# Mutating a nanobody against a ribonuclease P protein

The target was the ribonuclease P protein component from an unclassified Treponema.

Target sequence: MSFRFRKCERLKDKKEIQRLFKEGKKCSCEGAKLFFQGNHLSHNRVVFTCARNYGNAVQRNYSRRLSREAYRLMKHQLFSGYDIVVLIYPGKDEFQERLKQLQVLFKKAGLLRRTE

Starting nanobody, numbered sequentially along the chain: QVQLQESGGGLVAAGGSLRLSCAASGNIISEAVMGWYRQAPGKERELVASIFTDGDTYYADSVKGRFTISRDNAKNTVYLAMASLKPEDTAVYYCAAYAPARSYSGSSGYLYYIYWGQGTQVTVSS

The two are predicted to dock like this:
């Protein structure tokens, strides 16, 4: 079991990302939104985005790093086969807060694997 | 069970240096986000520095340029080198590890784990 966030697990195509914003299922928590849809693959693809007014490039890059590292810790707790966009709004760029945001979003979206 | 053990604290004069160590039981720090936190009397615990798995680091503004976090995966140890110490740096310093969970367990229900050390006292005299 690898805890790395691999290249194949990254959602990169602009058209696919825009389709998720338009047609995907949505949920939200304080400071973040999640858009998701089934992808017919055996794995998830995820992208972390910052809202337009987030801040400068340094702040945006750090925010995306926090999100990727938080996702890496919990990604094996998710059902497979989804494309996911996480949109982060301006707020505290703190790792513990990002972990809480993702946990709330994944729970609301019904993406967490159940205990057997 | 992961255990974290801090060492290297003590009494030091202002302007002095200390190096804190955090040794982990088991080989977990290569996959963890590691951090140093501190808590002064009557204050909330605050983040001092973090090191991510790719080696990138973060520092609180109050310690930038004076403190350096590093990781030695072979020794399963994280360090905090503290230079130009000030009385305001006086606190108990804690090591923390944010580690991935292997599966979603009904008994625990956790998506990830946070491990804390017992703390080491740093006292900077004026």
């Amino acid at each position: 079991m690898s805890f790395r966030f691999r290249k194949c697990e990254r959602l990169k195509d602009k058209k696919e990302i825009q389709r998720l914003f338009k047609e995907g299922k949505k949920c939200s928590c304080e400071g973040a939104k999640l858009f998701f849809q089934g992808n017919h693959l055996s794995h998830n693809r995820v992208v972390f985005t910052c809202a337009r007014n987030y801040g400068n490039a340094v702040q945006r890059n750090y925010s995306r790093r926090l999100s990727r590292e938080a996702y890496r810790l919990m990604k094996h707790q998710l059902f497979s086969g989804y494309d996911i966009v996480v949109l982060i709004y301006p707020g505290k760029d703190e790792f513990q807060e990002r972990l809480k945001q993702l946990q709330v979003l994944f729970k609301k979206a019904g993406l967490l694997r159940r205990t057997e | 069970q992961v255990q974290l053990q801090e060492s290297g604290g003590g009494l030091v004069a202002a302007g002095g240096s200390l190096r804190l160590s955090c040794a982990a039981s088991g080989n977990i720090i290569s996959e963890a986000v590691m951090g140093w936190y501190r808590q002064a009397p009557g204050k909330e615990r605050e983040l001092v520095a973090s090191i991510f798995t790719d080696g990138d680091t973060y520092y609180a503004d109050s310690v930038k340029g004076r403190f350096t976090i590093s990781r030695d995966n072979a020794k399963n140890t994280v360090y905090l080198a503290m230079a130009s110490l000030k009385p305001e740096d006086t606190a108990v310093y804690y090591c923390a590890a944010y580690a991935p969970a292997r599966s979603y367990s009904g008994s625990s229900g956790y998506l990830y784990y946070i491990y804390w050390g017992q703390g080491t006292q740093v006292t900077v005299s004026s």

Nothing here was measured in an experiment: all structures and binding effects are computational predictions.

1. Y110G and L111Q, both in the binder's CDR3 loop, came out far behind the starting design in the prediction. Binder Leu111 had nestled among target Met74, Gln77, Gln103 and Leu112. Glutamine kept most of that packing and formed hydrogen bonds to target Gln103 and the backbone of target Arg114, though these may not have repaid the cost of taking a polar group out of water. Binder Tyr110 had no consistent partner, and its glycine replacement only grazed the target. Either mutation could have caused the loss.

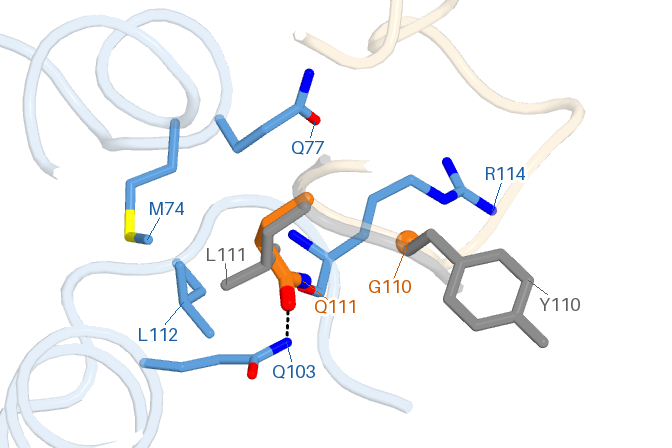
Y110G and L111Q beside target Met74, Gln77, Gln103, Leu112 and Arg114, with old side chains in gray, new ones in orange and target residues in blue. Only one of the repeated predictions is pictured each time, with dashes for its possible hydrogen bonds; the description keeps to bonds found in a majority of the models.

2. S105D, Y110G and L111Q together were also far inferior to the start by the score. Binder Ser105 had only brushed target Thr115. The variant could not be placed reliably on the target, so its new contacts were unknown, but adding a negative charge to CDR3 did not rescue the other two mutations.

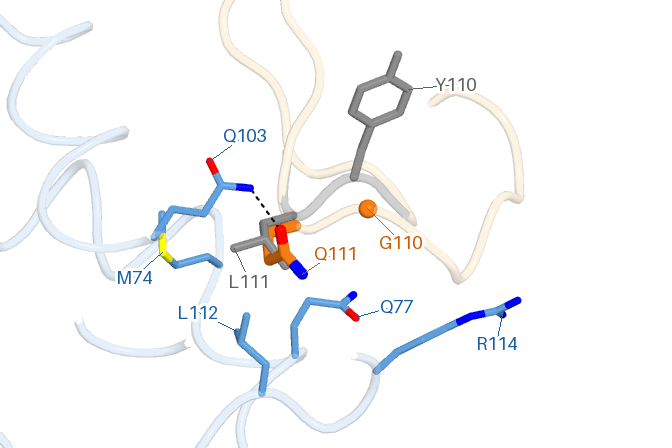
Y110G and L111Q with target Met74, Gln77, Gln103, Leu112 and Arg114.

3. With E31V, F52R and A99S, predicted binding was much weaker than at the start. Binder Glu31 had rested on target Phe3, binder Ala99 had skimmed target Leu73, and binder Phe52 had lain against target Tyr62, Arg65, Leu66 and Glu69. No dependable arrangement emerged for the variant. Arginine may have been a poor match for that partly nonpolar patch, with its own positive charge at Arg65, but the mutations were not tested separately.

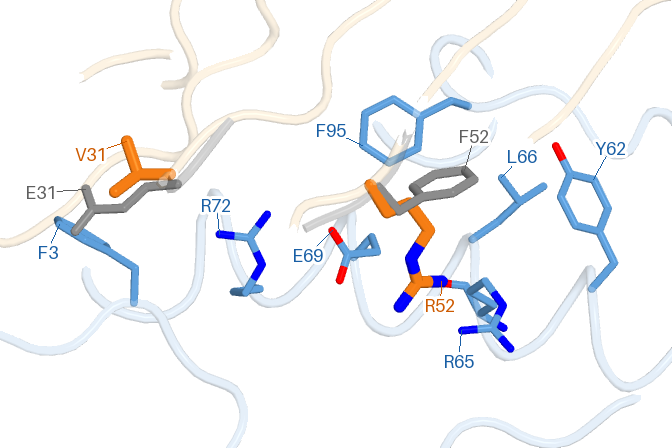
F52R and E31V overlaid on the earlier design's pose, near target Phe3, Tyr62, Arg65, Leu66, Glu69 and Arg72.

4. F52L and D54T, both in CDR2, came out ahead in the prediction, and this variant became the running best. The smaller Leu52 still packed against target Leu66 and Glu69. Binder Asp54 had formed a salt bridge with target Arg65, whereas Thr54 just reached target Glu69. Between the two mutations, binder Thr53 traded its packing on target Arg72 for packing and a backbone hydrogen bond with Glu69. Binder Leu47 also met target Glu94, while binder Glu31 left target Phe3. The pair may have let CDR2 settle more snugly against the target helix, offsetting the lost salt bridge.

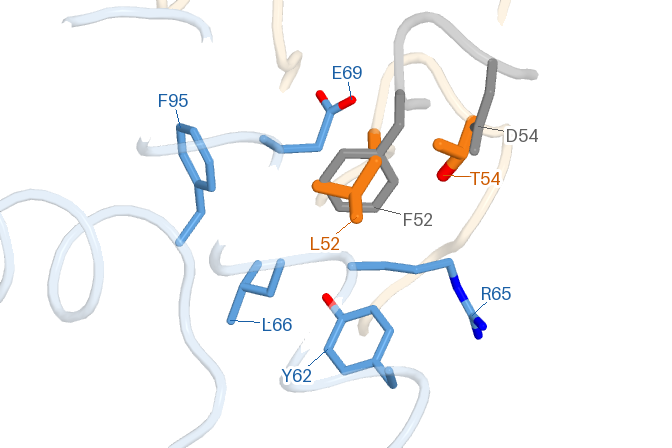
F52L and D54T with target Tyr62, Arg65, Leu66, Glu69 and Phe95.

5. Y58N was superior by the score and was carried forward with F52L and D54T. In the running best, binder Tyr58 had leaned on target Glu94. Asparagine made only light contact with target Tyr62, Asp93 and Glu94, and binder Tyr104 lost its packing on target His76. A small polar side chain might suit the acidic target loop better than a bulky ring, but these contacts did not explain the gain.

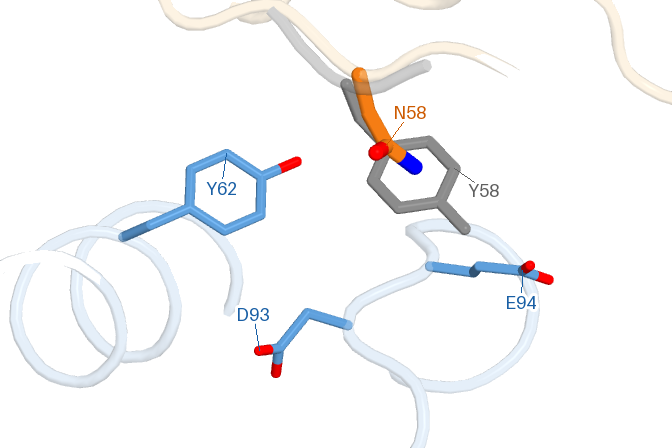
Y58N with target Tyr62, Asp93 and Glu94.

6. S108T with Y110G made predicted binding much weaker than that of the running best. Binder position 108 had no lasting contact before or after, and position 110 lost only a faint touch on target Gln77. Yet the binder shifted, and its Tyr112 came away from target Leu73 and Met74. The damage was probably indirect, acting through the shape of CDR3.

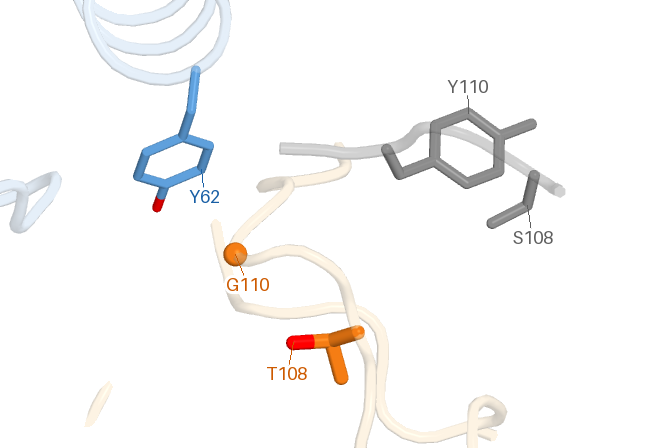
S108T and Y110G with target Tyr62, the old binder overlaid on the new pose.

7. The combination of T53K, A101P and L111I fell far behind in the prediction. Binder Thr53 had been hydrogen-bonded to target Glu69, binder Ala101 had grazed target Phe3, Leu73 and Gln77, and binder Leu111 had packed against target Gln77, Gln103 and Leu112. The variant had no trustworthy placement. Lysine may have been too long to reproduce threonine's bonds despite its complementary charge, though proline's rigid backbone or isoleucine's different branching could also have been responsible.

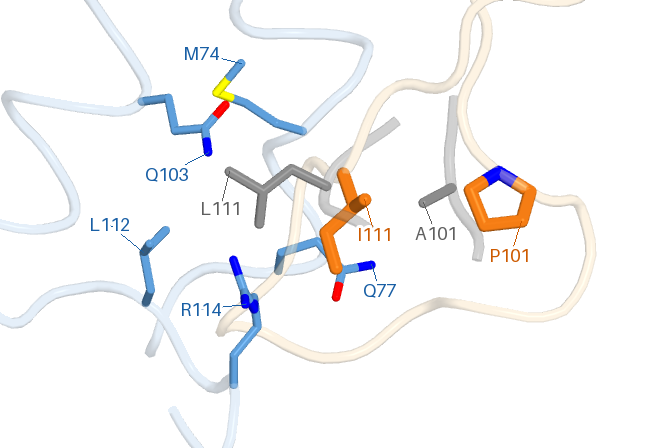
L111I and A101P overlaid on the earlier design's pose, with target Met74, Gln77, Gln103, Leu112 and Arg114.

8. Y110G alone was far inferior by the score. Losing the slight contact between binder Tyr110 and target Gln77 seemed too little to explain this, but the binder also moved, and its Asp56 stopped packing against target Arg65. Glycine removes the side chain and frees the backbone, so in this sequence the tyrosine may have helped hold CDR3 in shape.

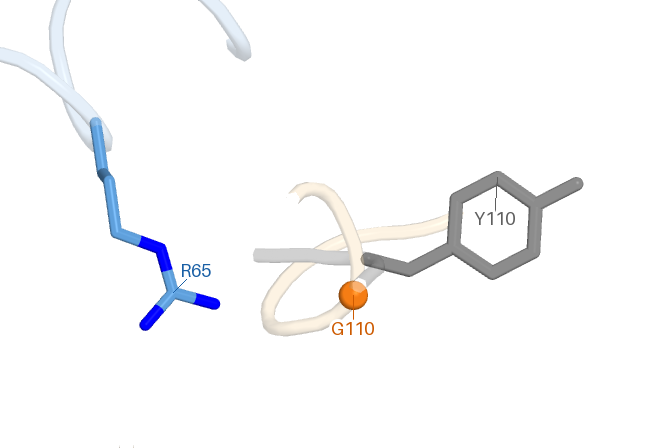
Y110G with target Arg65, the old binder overlaid on the new pose.

9. Y110G and L111Q, now applied to the running best, again gave much weaker predicted binding. Binder position 110 stayed in faint contact with target Gln77. Binder Gln111 merely brushed target Gln77 and Glu116, where leucine had packed against target Gln77, Gln103 and Leu112. As the binder shifted, its Tyr98 left target Leu99 and its Tyr112 left target Met74, suggesting a broad loosening of nonpolar contacts.

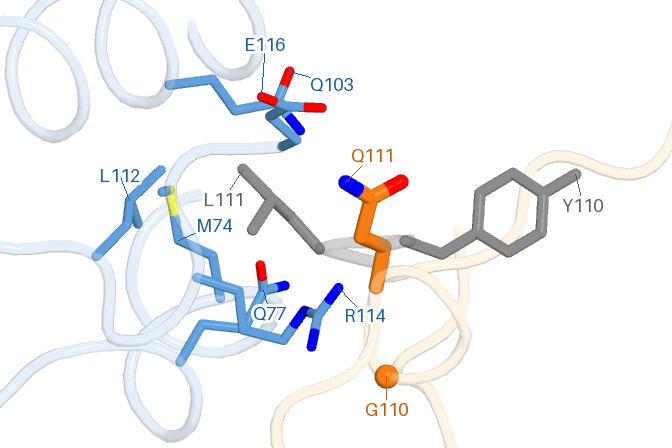
Y110G and L111Q with target Met74, Gln77, Gln103, Leu112, Arg114 and Glu116.

10. Y98K and Y104H came out far behind the running best in the prediction. Binder Tyr98 had covered target Phe95 and Leu99, and lysine replaced that packing with a hydrogen bond to target Gln96. Binder Tyr104 had hardly engaged the target, but histidine packed against target Met1, His76 and Arg113 and added hydrogen bonds. Target Met74 gained binder Leu111 as a partner and lost binder Tyr112. The new contacts apparently could not make up for an aromatic ring on a hydrophobic surface, although the two mutations' effects were entangled.

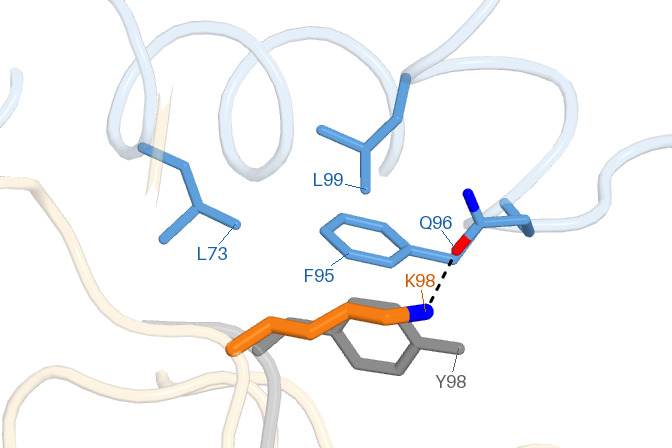
Y98K with target Leu73, Phe95, Gln96 and Leu99.

11. Predicted binding was weaker with S103G. Binder Ser103 had lightly touched target Met1 and Gln77, while glycine found no regular partner. The binder changed position, and its Asp56 lost packing against target Arg65, as with Y110G alone. Extra flexibility in CDR3 may have affected how the whole nanobody sat.

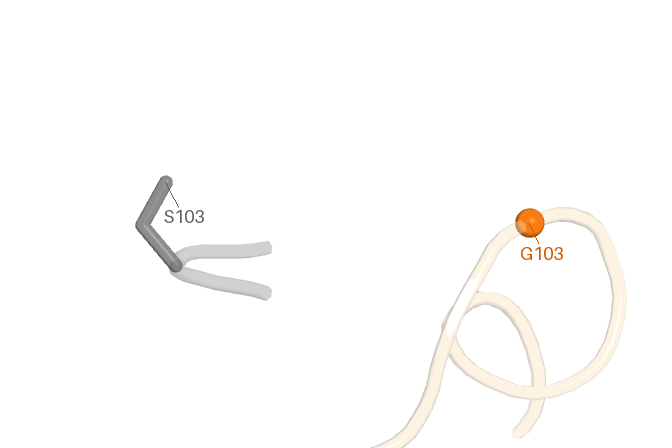
S103G with the old binder overlaid on the new pose and no target residue close enough to draw.

12. Y98L proved far inferior by the score. Although hydrophobic, leucine kept none of the tyrosine's contact with target Phe95 and Leu99. The binder shifted, and its Tyr112 again lost target Met74. Together with the lysine variant, this suggested that binder position 98 needed the reach and flat face of an aromatic ring.

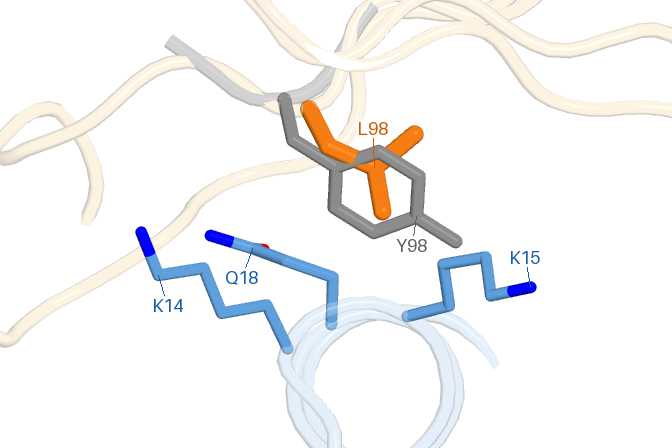
Y98L with target Lys14, Lys15 and Gln18, the old binder overlaid on the new pose.

13. L52I and L111V left predicted binding much weaker. Binder Ile52 kept target Glu69 but packed against target Arg65 in place of Leu66. The shorter binder Val111 only skimmed target Leu73 and Gln77, giving up leucine's packing, and binder Tyr112 lost target Met74. Both new side chains branch closer to the backbone than leucine, so shape may have mattered even with hydrophobic character preserved.

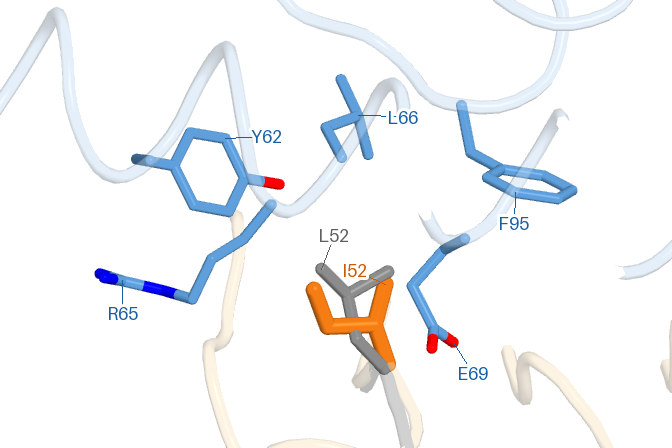
L52I with target Tyr62, Arg65, Leu66, Glu69 and Phe95.

14. V33Y, in CDR1, landed far behind in the prediction. Binder Val33 had fitted against target Glu69 and Phe95, which lie on separate helices. The tyrosine variant yielded no reliable complex, perhaps because its ring was too large for that space.

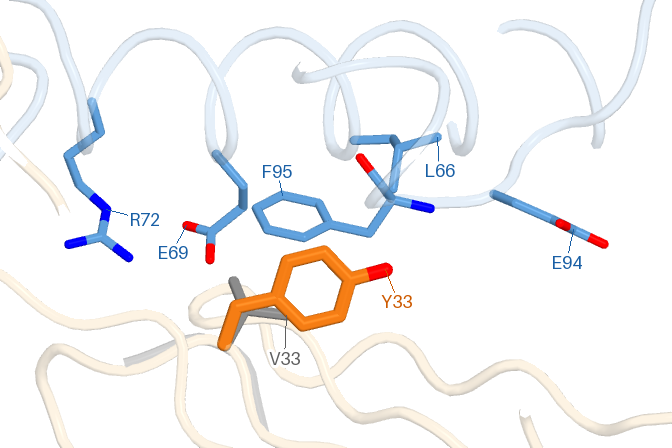
V33Y overlaid on the earlier design's pose, with target Leu66, Glu69, Arg72, Glu94 and Phe95.

15. Y104S, Y110G and Y113R together gave stronger predicted binding and were all kept. Binder Ser104 lost the tyrosine's faint contact with target Arg113 and Arg114, and binder position 113 had no stable partner in either form. Binder Gly110 grazed target Met1, Phe3 and His76 as well as Gln77. The binder shifted, bringing its Leu52 onto target Tyr62 and taking its Leu111 off target Gln103 and Leu112. These contacts did not clearly explain the gain. Since Y110G alone had been very costly on the same background, one or both of its companions probably changed how the loop accommodated glycine.

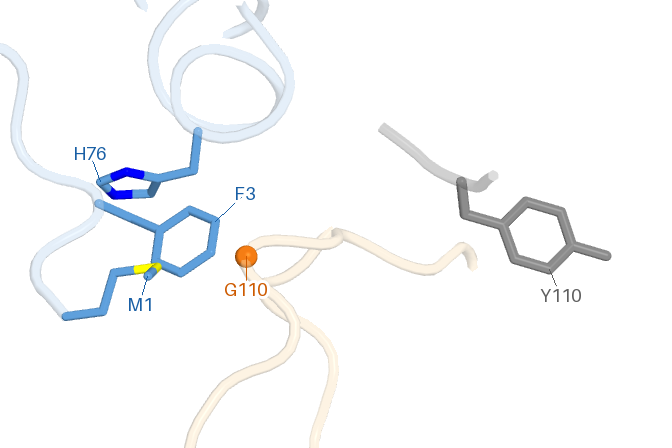
Y110G with target Met1, Phe3 and His76, the old binder overlaid on the new pose.

That last variant was the overall best, carrying F52L, D54T, Y58N, Y104S, Y110G and Y113R. It came out far ahead of the starting design in the prediction, with a confidently modelled interface.

Final sequence: QVQLQESGGGLVAAGGSLRLSCAASGNIISEAVMGWYRQAPGKERELVASILTTGDTNYADSVKGRFTISRDNAKNTVYLAMASLKPEDTAVYYCAAYAPARSSSGSSGGLYRIYWGQGTQVTVSS

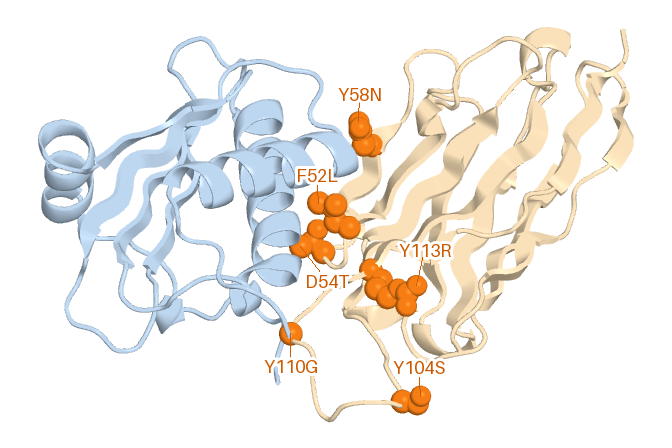
The whole final complex, with the target in pale blue, the binder in pale orange and side chains that differ from the start as orange spheres.

Against this target, the predictions favored aromatic CDR3 side chains on the hydrophobic faces of the helices. In the final model, binder Tyr98 covered target Phe95 and Leu99 and hydrogen-bonded to target Gln96. Binder Tyr112 lay on target Leu73, Met74 and Leu99 and hydrogen-bonded to target Gln103, and variants that lost its Met74 contact fell far behind. Nonpolar binder Pro100 added packing against target Phe3 and Leu73, as did binder Leu111 against target Gln77.

In CDR1 and CDR2, the predictions favored compact side chains. The binder kept Val33 against target Glu69 and Phe95, placed Leu52 across target Tyr62, Arg65, Leu66 and Glu69, and used Thr53 to hydrogen-bond with Glu69. Binder Asp56 supplied a salt bridge to target Arg65, and binder Asn58 bonded to the backbone of target Asp93.

The predictions argued against a bulky ring at binder position 33 and against removing the ring at 98. Variants with arginine or isoleucine at 52, lysine at 53 or a replacement for Leu111 also fared badly, though always alongside other mutations. Lone glycine substitutions at binder positions 103 and 110 were disfavored despite little direct contact, and Gly110 was favored only in the company of Ser104 and Arg113 in the same loop.